Biochemist: The target is a bacterial M23 family metallopeptidase: MRRRFCRCVLVCVLLTWADPRVVRASCGLNLPPRSTILNEFRRPPCPRCAGQRGIDYATSAGSELVSVARGRVSFAGQVAGTLYVVIDTGSVRVTHGGLQSISVETGEMVAVGQAVGTAGPVTYIGVRRGDWYVDPLACGVRRTRLVAEGDRDPHR

Our starting minibinder reads: QYESPEEFLFELRVEFGIMLDVSLEEFEEIFRKLQENADKKPAKGGKYTPEELRRLLRDDFGMDLSEKSIESFVKQFNAIIDARNQ

Structure prediction before any mutation:
């Protein structure tokens, strides 16, 4: 007689203590690798002022382009011959630019990593909070603790 | 220093939902004309009212935008004028 299941020790809820880190920016984005950056962000000093409003990335043309954020598509279309998809996260608006094709529609909800189209050879990510462009790198997903000035860490 | 015509067109289309069926070259001409006329305006710093912008776009470019689009466009263009005038 074999009983093979006697070991169901039971529901151990001990694995519930994995505490996700607090993200200090409320825009957490799953950005492309920094090694692929072609042009860095350079903040405009005012909303209508000149600057570099986002980051240009080297991409493999025709590859799948995925959303870096969860949110609602607020724009999907062409402006001046370039294709864009904008994701409204509720806290920021994230622009994907330089697409070769678009596979989502305005009003659609998208998840992080969901395909929104195909990439051109150079793609753009811009982040807007209200009337201001912010550095997309400041919105990168972090898994460490909240940064505190004077963190007493001594172990170095 | 202020936004280029291309950057402004992006903002109008993407952030403000204003449907402008124009090429970049056509919009560059619109943008230049708007700035030209702003330089000729009375001492209001070159800013537009919604009616002035609607008339210029309609009469010079054949564009008939909704009232909501005109109000949004004029607000954003007057911010360009502010950035220009410092």
């Amino acid at each position: 007689m074999r009983r093979r299941f006697c070991r169901c020790v039971l529901v151990c809820v001990l694995l519930t203590w994995a505490d996700p880190r607090v993200v200090r920016a409320s825009c957490g984005l799953n950005l492309p690798p920094r090694s692929t950056i072609l042009n860095e962000f350079r903040r405009p000093p005012c909303p209508r002022c000149a600057g570099q409003r986002g980051i240009d990335y080297a991409t493999s043309a025709g590859s799948e382009l995925v959303s870096v954020a969860r949110g609602r598509v607020s724009f999907a279309g062409q402006v001046a011959g370039t294709l864009y998809v904008v994701i409204d996260t509720g806290s920021v608006r994230v622009t994907h630019g330089g697409l070769q094709s678009i596979s989502v529609e305005t009003g659609e909800m998208v998840a992080v990593g969901q395909a929104v189209g195909t990439a051109g050879p150079v793609t753009y990510i811009g982040v807007r909070r209200g009337d201001w462009y912010v550095d997309p790198l400041a919105c990168g997903v972090r898994r460490t603790r909240l940064v505190a000035e004077g963190d007493r860490d001594p172990h170095r | 220093q202020y936004e280029s015509p291309e950057e402004f067109l992006f903002e109008l289309r993407v952030e403000f939902g204003i449907m402008l069926d124009v090429s970049l070259e056509e919009f560059e001409e619109i943008f230049r004309k708007l700035q030209e006329n702003a330089d000729k305006k009375p001492a209001k710093g070159g800013k537009y009212t919604p009616e002035e912008l609607r008339r210029l776009l309609r009469d010079d470019f054949g564009m008939d935008l909704s009232e909501k689009s005109i109000e949004s466009f004029v607000k954003q263009f007057n911010a360009i004028i502010d950035a220009r005038n410092q």

How does it sit?

Structural biologist: Every structure and binding effect here is inferred by computation, not measured. The binder's helix 1 lays nonpolar side chains against the target's strands at Phe75, Val79, Tyr84 and Thr95, and its glutamates meet the target's Arg48, Arg53, Arg93 and Arg128. The binder's opening loop and helix 4 also flank that Arg48.

Biochemist: In the first round, helix 1 takes lysine in place of Leu9 and tyrosine in place of Arg13. Both originals touch the target's Val79, and Arg13 hydrogen-bonds to its Gln78 backbone. Could this cost some grip?

Structural biologist: Yes, the predicted grip loosens sharply, leaving no reliable pose. Lysine may suit the nonpolar Val79 poorly, but either substitution could be responsible.

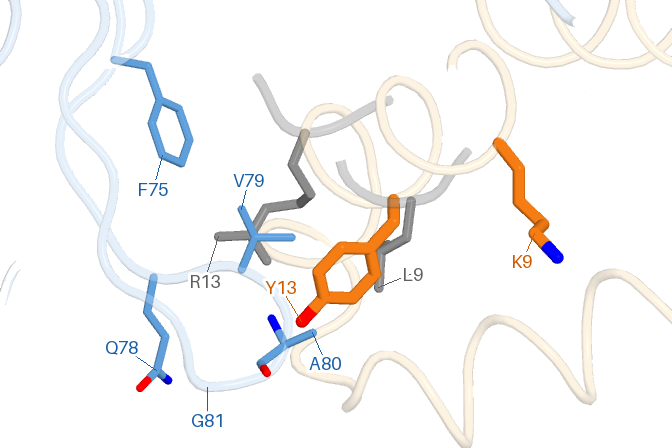
Lys9 and Tyr13 laid onto the earlier pose near the target's Gln78 and Val79, with old side chains gray, new ones orange and target residues blue. These views use one predicted model apiece and draw its polar contacts as dashes; the text follows the consensus of the predictions, so the two can differ.

Biochemist: Suppose we have lysine in place of Glu11, which pairs with the target's Arg48 and Arg128, and methionine in place of Ala79, resting on Arg48 from helix 4. Which way does binding move?

Structural biologist: Far downward, the prediction says, with no dependable placement. A positive charge among arginines is the likelier culprit.

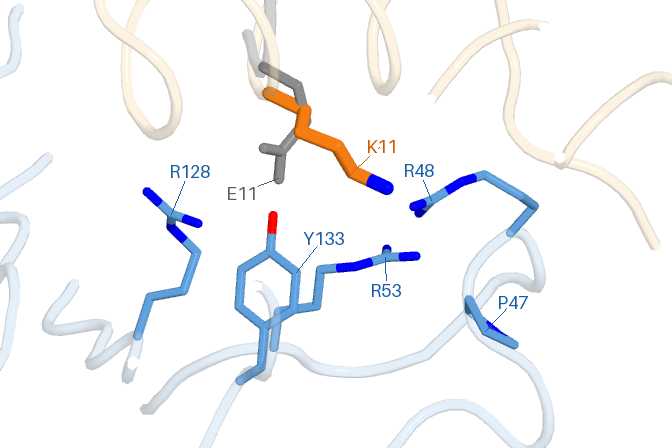
Lysine in place of Glu11, with the target's Arg48, Arg53 and Arg128.

Biochemist: Tell me whether binding responds to arginine in place of that same Glu11, plus tryptophan in place of Phe10, which lies against the target's Val79, Tyr84 and Thr95.

Structural biologist: It seems to: modelled binding weakens greatly, and the pose becomes uncertain. Charge repulsion again fits, though the larger ring might also crowd its site.

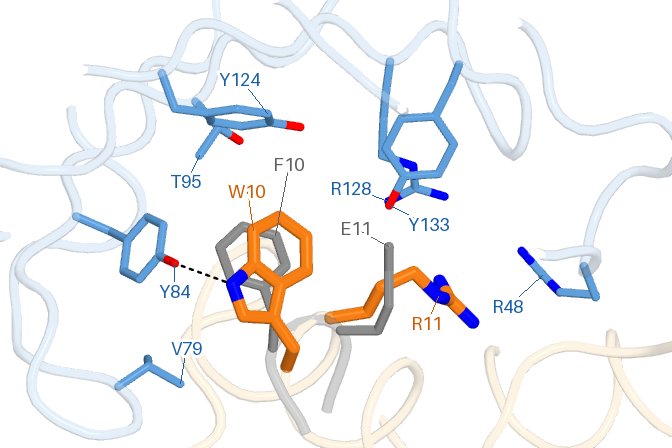
Trp10 and Arg11, with the target's Arg48, Tyr84, Thr95 and Arg128.

Biochemist: True or false: isoleucine in place of Leu9 and lysine in place of Arg13, both contacting the target's Val79, make a weaker binder.

Structural biologist: True, much weaker in prediction, with no trustworthy pose. Both substitutions are conservative, and the contacts don't explain the loss.

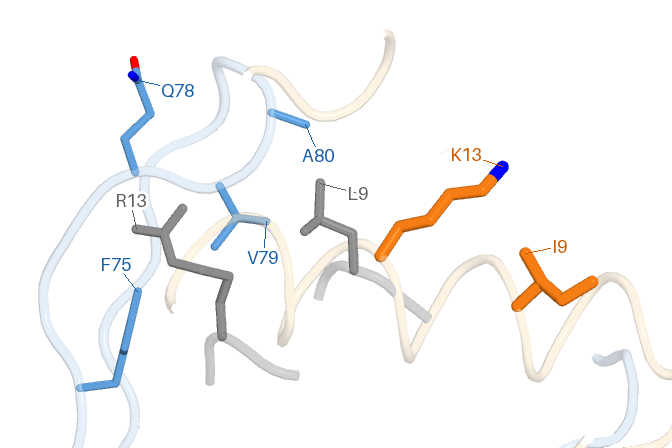
Ile9 and Lys13 laid onto the earlier pose near the target's Gln78 and Val79.

Biochemist: In the opening loop, Glu3 forms salt bridges with the target's Arg48 and Arg53; in helix 4, Gln76 hydrogen-bonds to Arg48. Would isoleucine in place of Glu3 and glutamate in place of Gln76 damage the interface?

Structural biologist: No, predicted binding benefits, making this the current lead. Ile3 gives up the salt bridges but still lies against both arginines and keeps a backbone hydrogen bond to Arg48. Glu76 now pairs with Arg48, perhaps compensating.

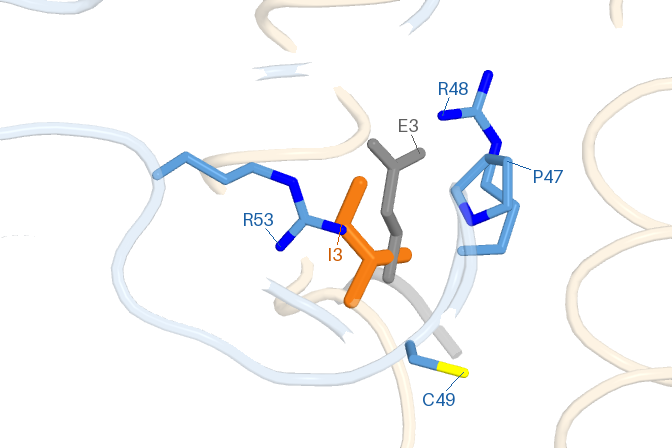
Isoleucine in place of Glu3, with the target's Arg48 and Arg53.

Biochemist: Could the current lead lose grip with valine in place of Leu9, on the target's Val79, and leucine in place of Glu11, now engaging its Arg128 and Tyr133?

Structural biologist: Yes, the computed grip loosens drastically, and no convincing pose remains. Leucine cannot form a salt bridge, and valine may fall short of Val79.

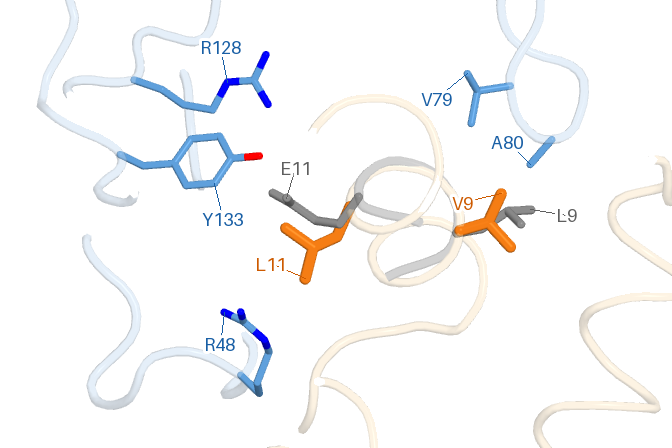
Val9 and Leu11, with the target's Val79, Arg128 and Tyr133.

Biochemist: Imagine lysine in place of Ala79 and valine in place of Ile80, both helix 4 positions touching the target's Arg48. Where does binding go?

Structural biologist: Upward, in the model, and both join the current lead. Each still touches Arg48, the binder's Phe8 and Glu11 settle against it too, and its Ala83 reaches the target's Cys49. A snugger fit around that loop may outweigh the added positive charge.

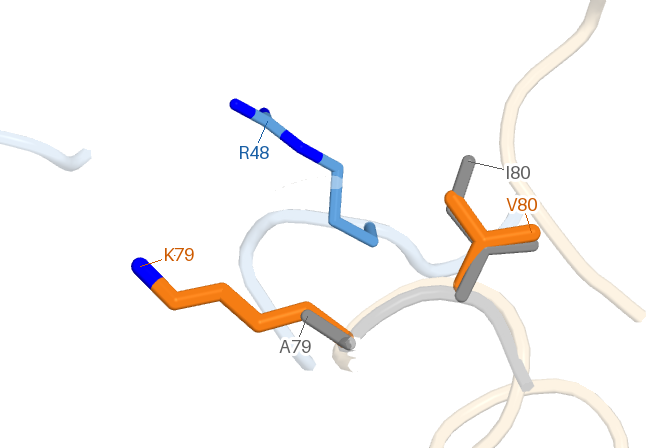
Lys79 and Val80, with the target's Arg48.

Biochemist: Glu7 pairs with the target's Arg53, while Glu11 contacts its Arg48, Arg128 and Tyr133. Does aspartate in place of each affect binding?

Structural biologist: It seems to: predicted binding improves, so both carry forward. Asp7 keeps its salt bridge and adds packing and a backbone hydrogen bond with Arg53. Asp11 trades Arg128 and Tyr133 for salt bridges with Arg48 and Arg53, while Ile3 leaves Arg53. Shorter acids may fit this loop better.

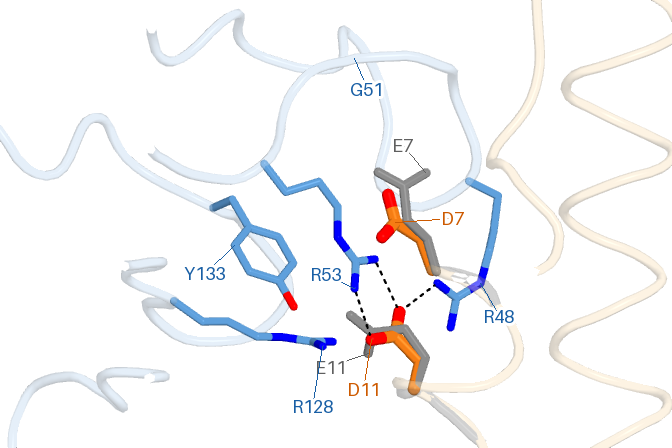
Asp7 and Asp11, with the target's Arg48, Arg53 and Arg128.

Biochemist: Arg13 now rests on the target's Phe75 and Val79, and Leu24 in helix 2 grazes its Ala80. True or false: asparagine in place of Arg13 and isoleucine in place of Leu24 weaken binding.

Structural biologist: False; computed binding barely shifts, and the current lead stays. Asn13 keeps only Val79, and Ile24 remains peripheral. Arginine itself appears dispensable here.

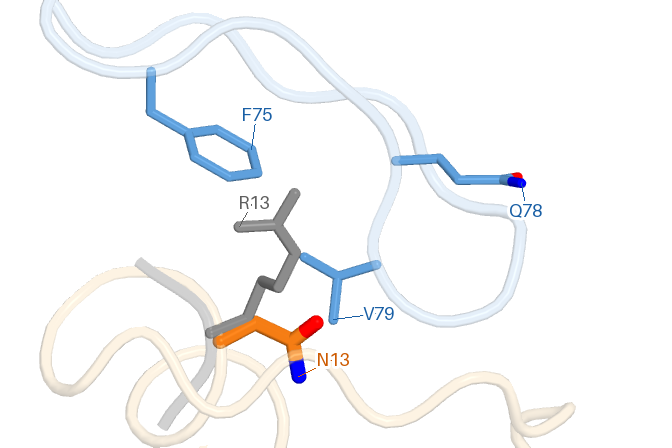
Asparagine in place of Arg13, with the target's Phe75 and Val79.

Biochemist: Would the interface suffer with isoleucine in place of that Arg13, and leucine in place of Phe8, which leans on the target's Arg48?

Structural biologist: Yes, severely by prediction, with no credible pose. Losing an aromatic face against arginine could matter, as could a branched side chain in the helix.

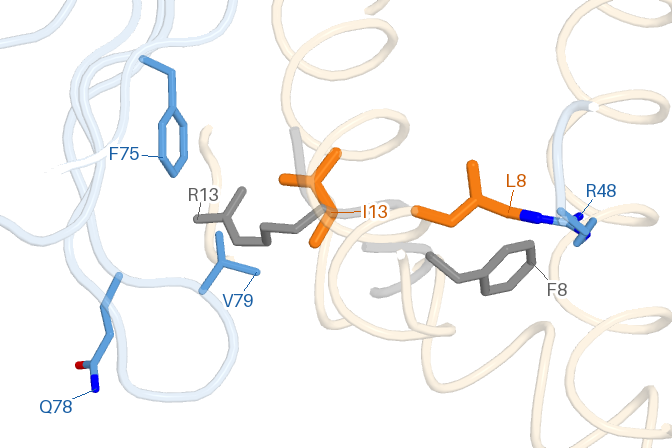
Leu8 and Ile13, with the target's Arg48, Phe75 and Val79.

Biochemist: Take tyrosine in place of Phe10, on the target's Val79, Tyr84 and Thr95, and valine in place of Asp11, paired with its Arg48 and Arg53. Could the grip slip?

Structural biologist: Yes, the modelled grip loosens greatly. Tyr10 gains a hydrogen bond to Thr95 but leaves Val79. Val11 still touches Arg48 but forms no salt bridges, plausibly the larger cost.

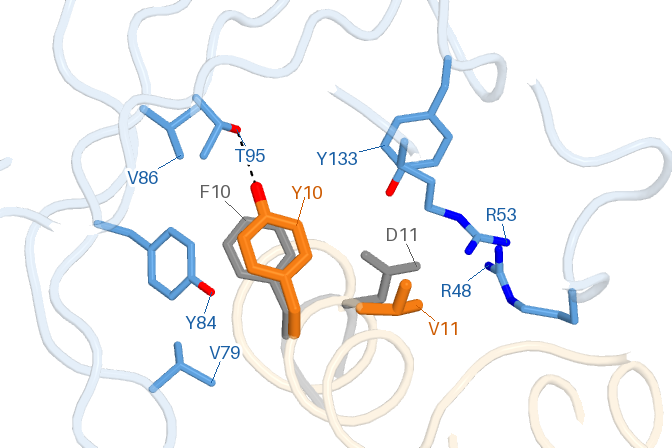
Tyr10 and Val11, with the target's Arg48, Arg53, Tyr84 and Thr95.

Biochemist: Suppose glutamine in place of that Asp11, and histidine in place of Tyr2, which only brushes the target's Arg48 to Ala50. Which direction?

Structural biologist: Steeply downward in prediction, without a well-defined pose. Histidine may contribute, but position 11 apparently needs negative charge, not just polarity.

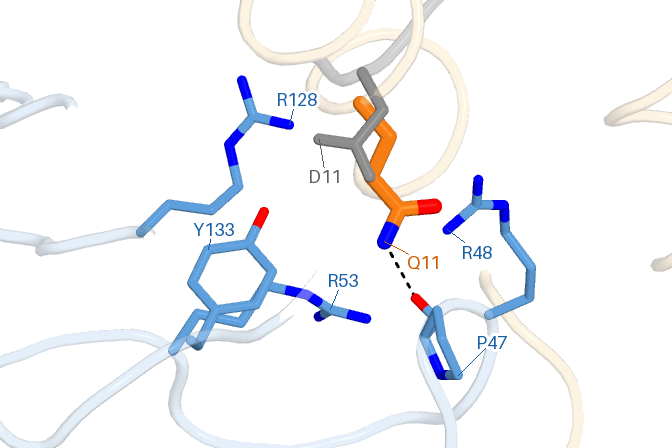
Glutamine in place of Asp11, with the target's Arg48, Arg53 and Arg128.

Biochemist: Tell me whether lysine in place of Phe10 alone, at the target's Val79, Tyr84 and Thr95, affects binding.

Structural biologist: It seems to: predicted binding weakens. Lys10 keeps Tyr84 and hydrogen-bonds to the target's Tyr133, but loses Val79 and Thr95. The binder's Asp7 and Asp11 also lose their salt bridges to Arg53, so the ring probably helps position the helix.

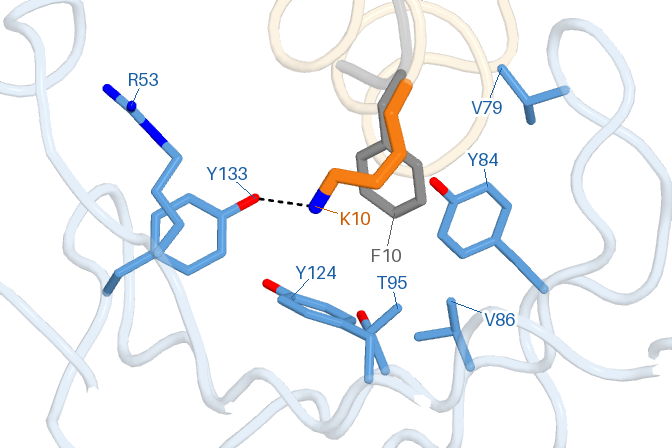
Lysine in place of Phe10, with the target's Val79, Tyr84, Thr95 and Tyr133.

Biochemist: True or false: valine in place of Ala83, now touching the target's Arg48 from helix 4, makes a weaker binder.

Structural biologist: False, it is predicted to be stronger and becomes the current lead. Val83 contacts both Arg48 and the target's Cys49, its extra bulk probably filling space beside that loop.

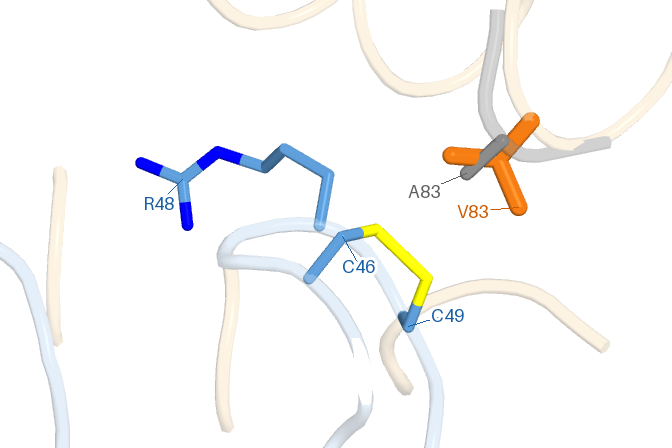
Valine in place of Ala83, with the target's Arg48 and Cys49.

Biochemist: In helix 1, Val14 touches the target's Phe75, and Glu15 pairs with its Arg93 and Arg128. Would isoleucine in place of Val14 and tyrosine in place of Glu15 do damage?

Structural biologist: Yes, computed binding suffers badly. Ile14 adds contact with the target's Tyr84, but Tyr15 finds no stable partner, and the binder shifts. Losing those salt bridges is the likelier cause.

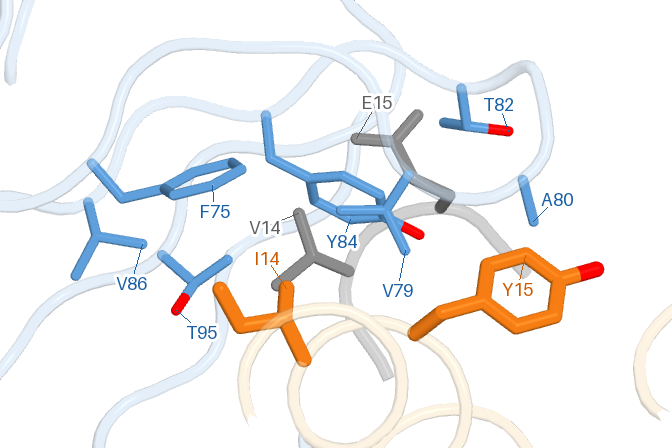
Ile14 and Tyr15, with the old binder laid onto the new pose, near the target's Phe75 and Tyr84.

Biochemist: Which design is best overall?

Structural biologist: The one carrying Ile3, Asp7, Asp11, Glu76, Lys79, Val80 and Val83, predicted to bind far better than the start, with a confidently modelled interface: QYISPEDFLFDLRVEFGIMLDVSLEEFEEIFRKLQENADKKPAKGGKYTPEELRRLLRDDFGMDLSEKSIESFVKEFNKVIDVRNQ

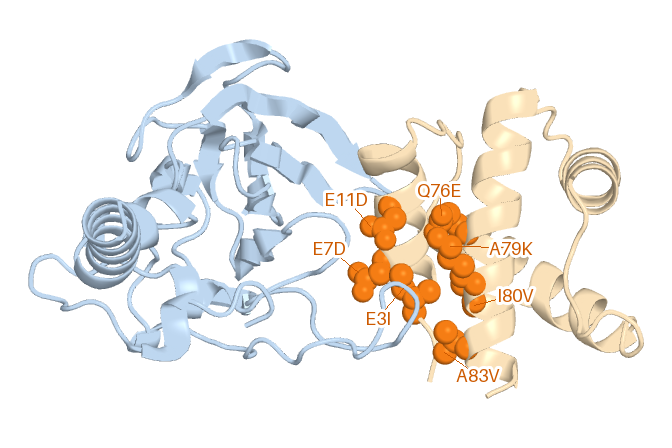
The final complex, target pale blue and binder pale orange, with side chains that differ from the start as orange spheres.

Biochemist: So what does this target want?

Structural biologist: The predictions favor acids at binder positions 7, 11, 15 and 76, facing the target's arginines; in the final model, Asp11 reaches Arg48, Arg53 and Arg128. They favor nonpolar contact with the target's strands through Leu9, Phe10 and Val14, and a close wrap around its Arg48 from Ile3, Phe8, Lys79, Val80 and Val83.

They disfavor lysine at position 10, replacing Leu9 or Phe8, and removing the negative charge at 11 or 15. Only the first of those is tested alone, but every variant lacking an acid at position 11 is predicted to bind far worse.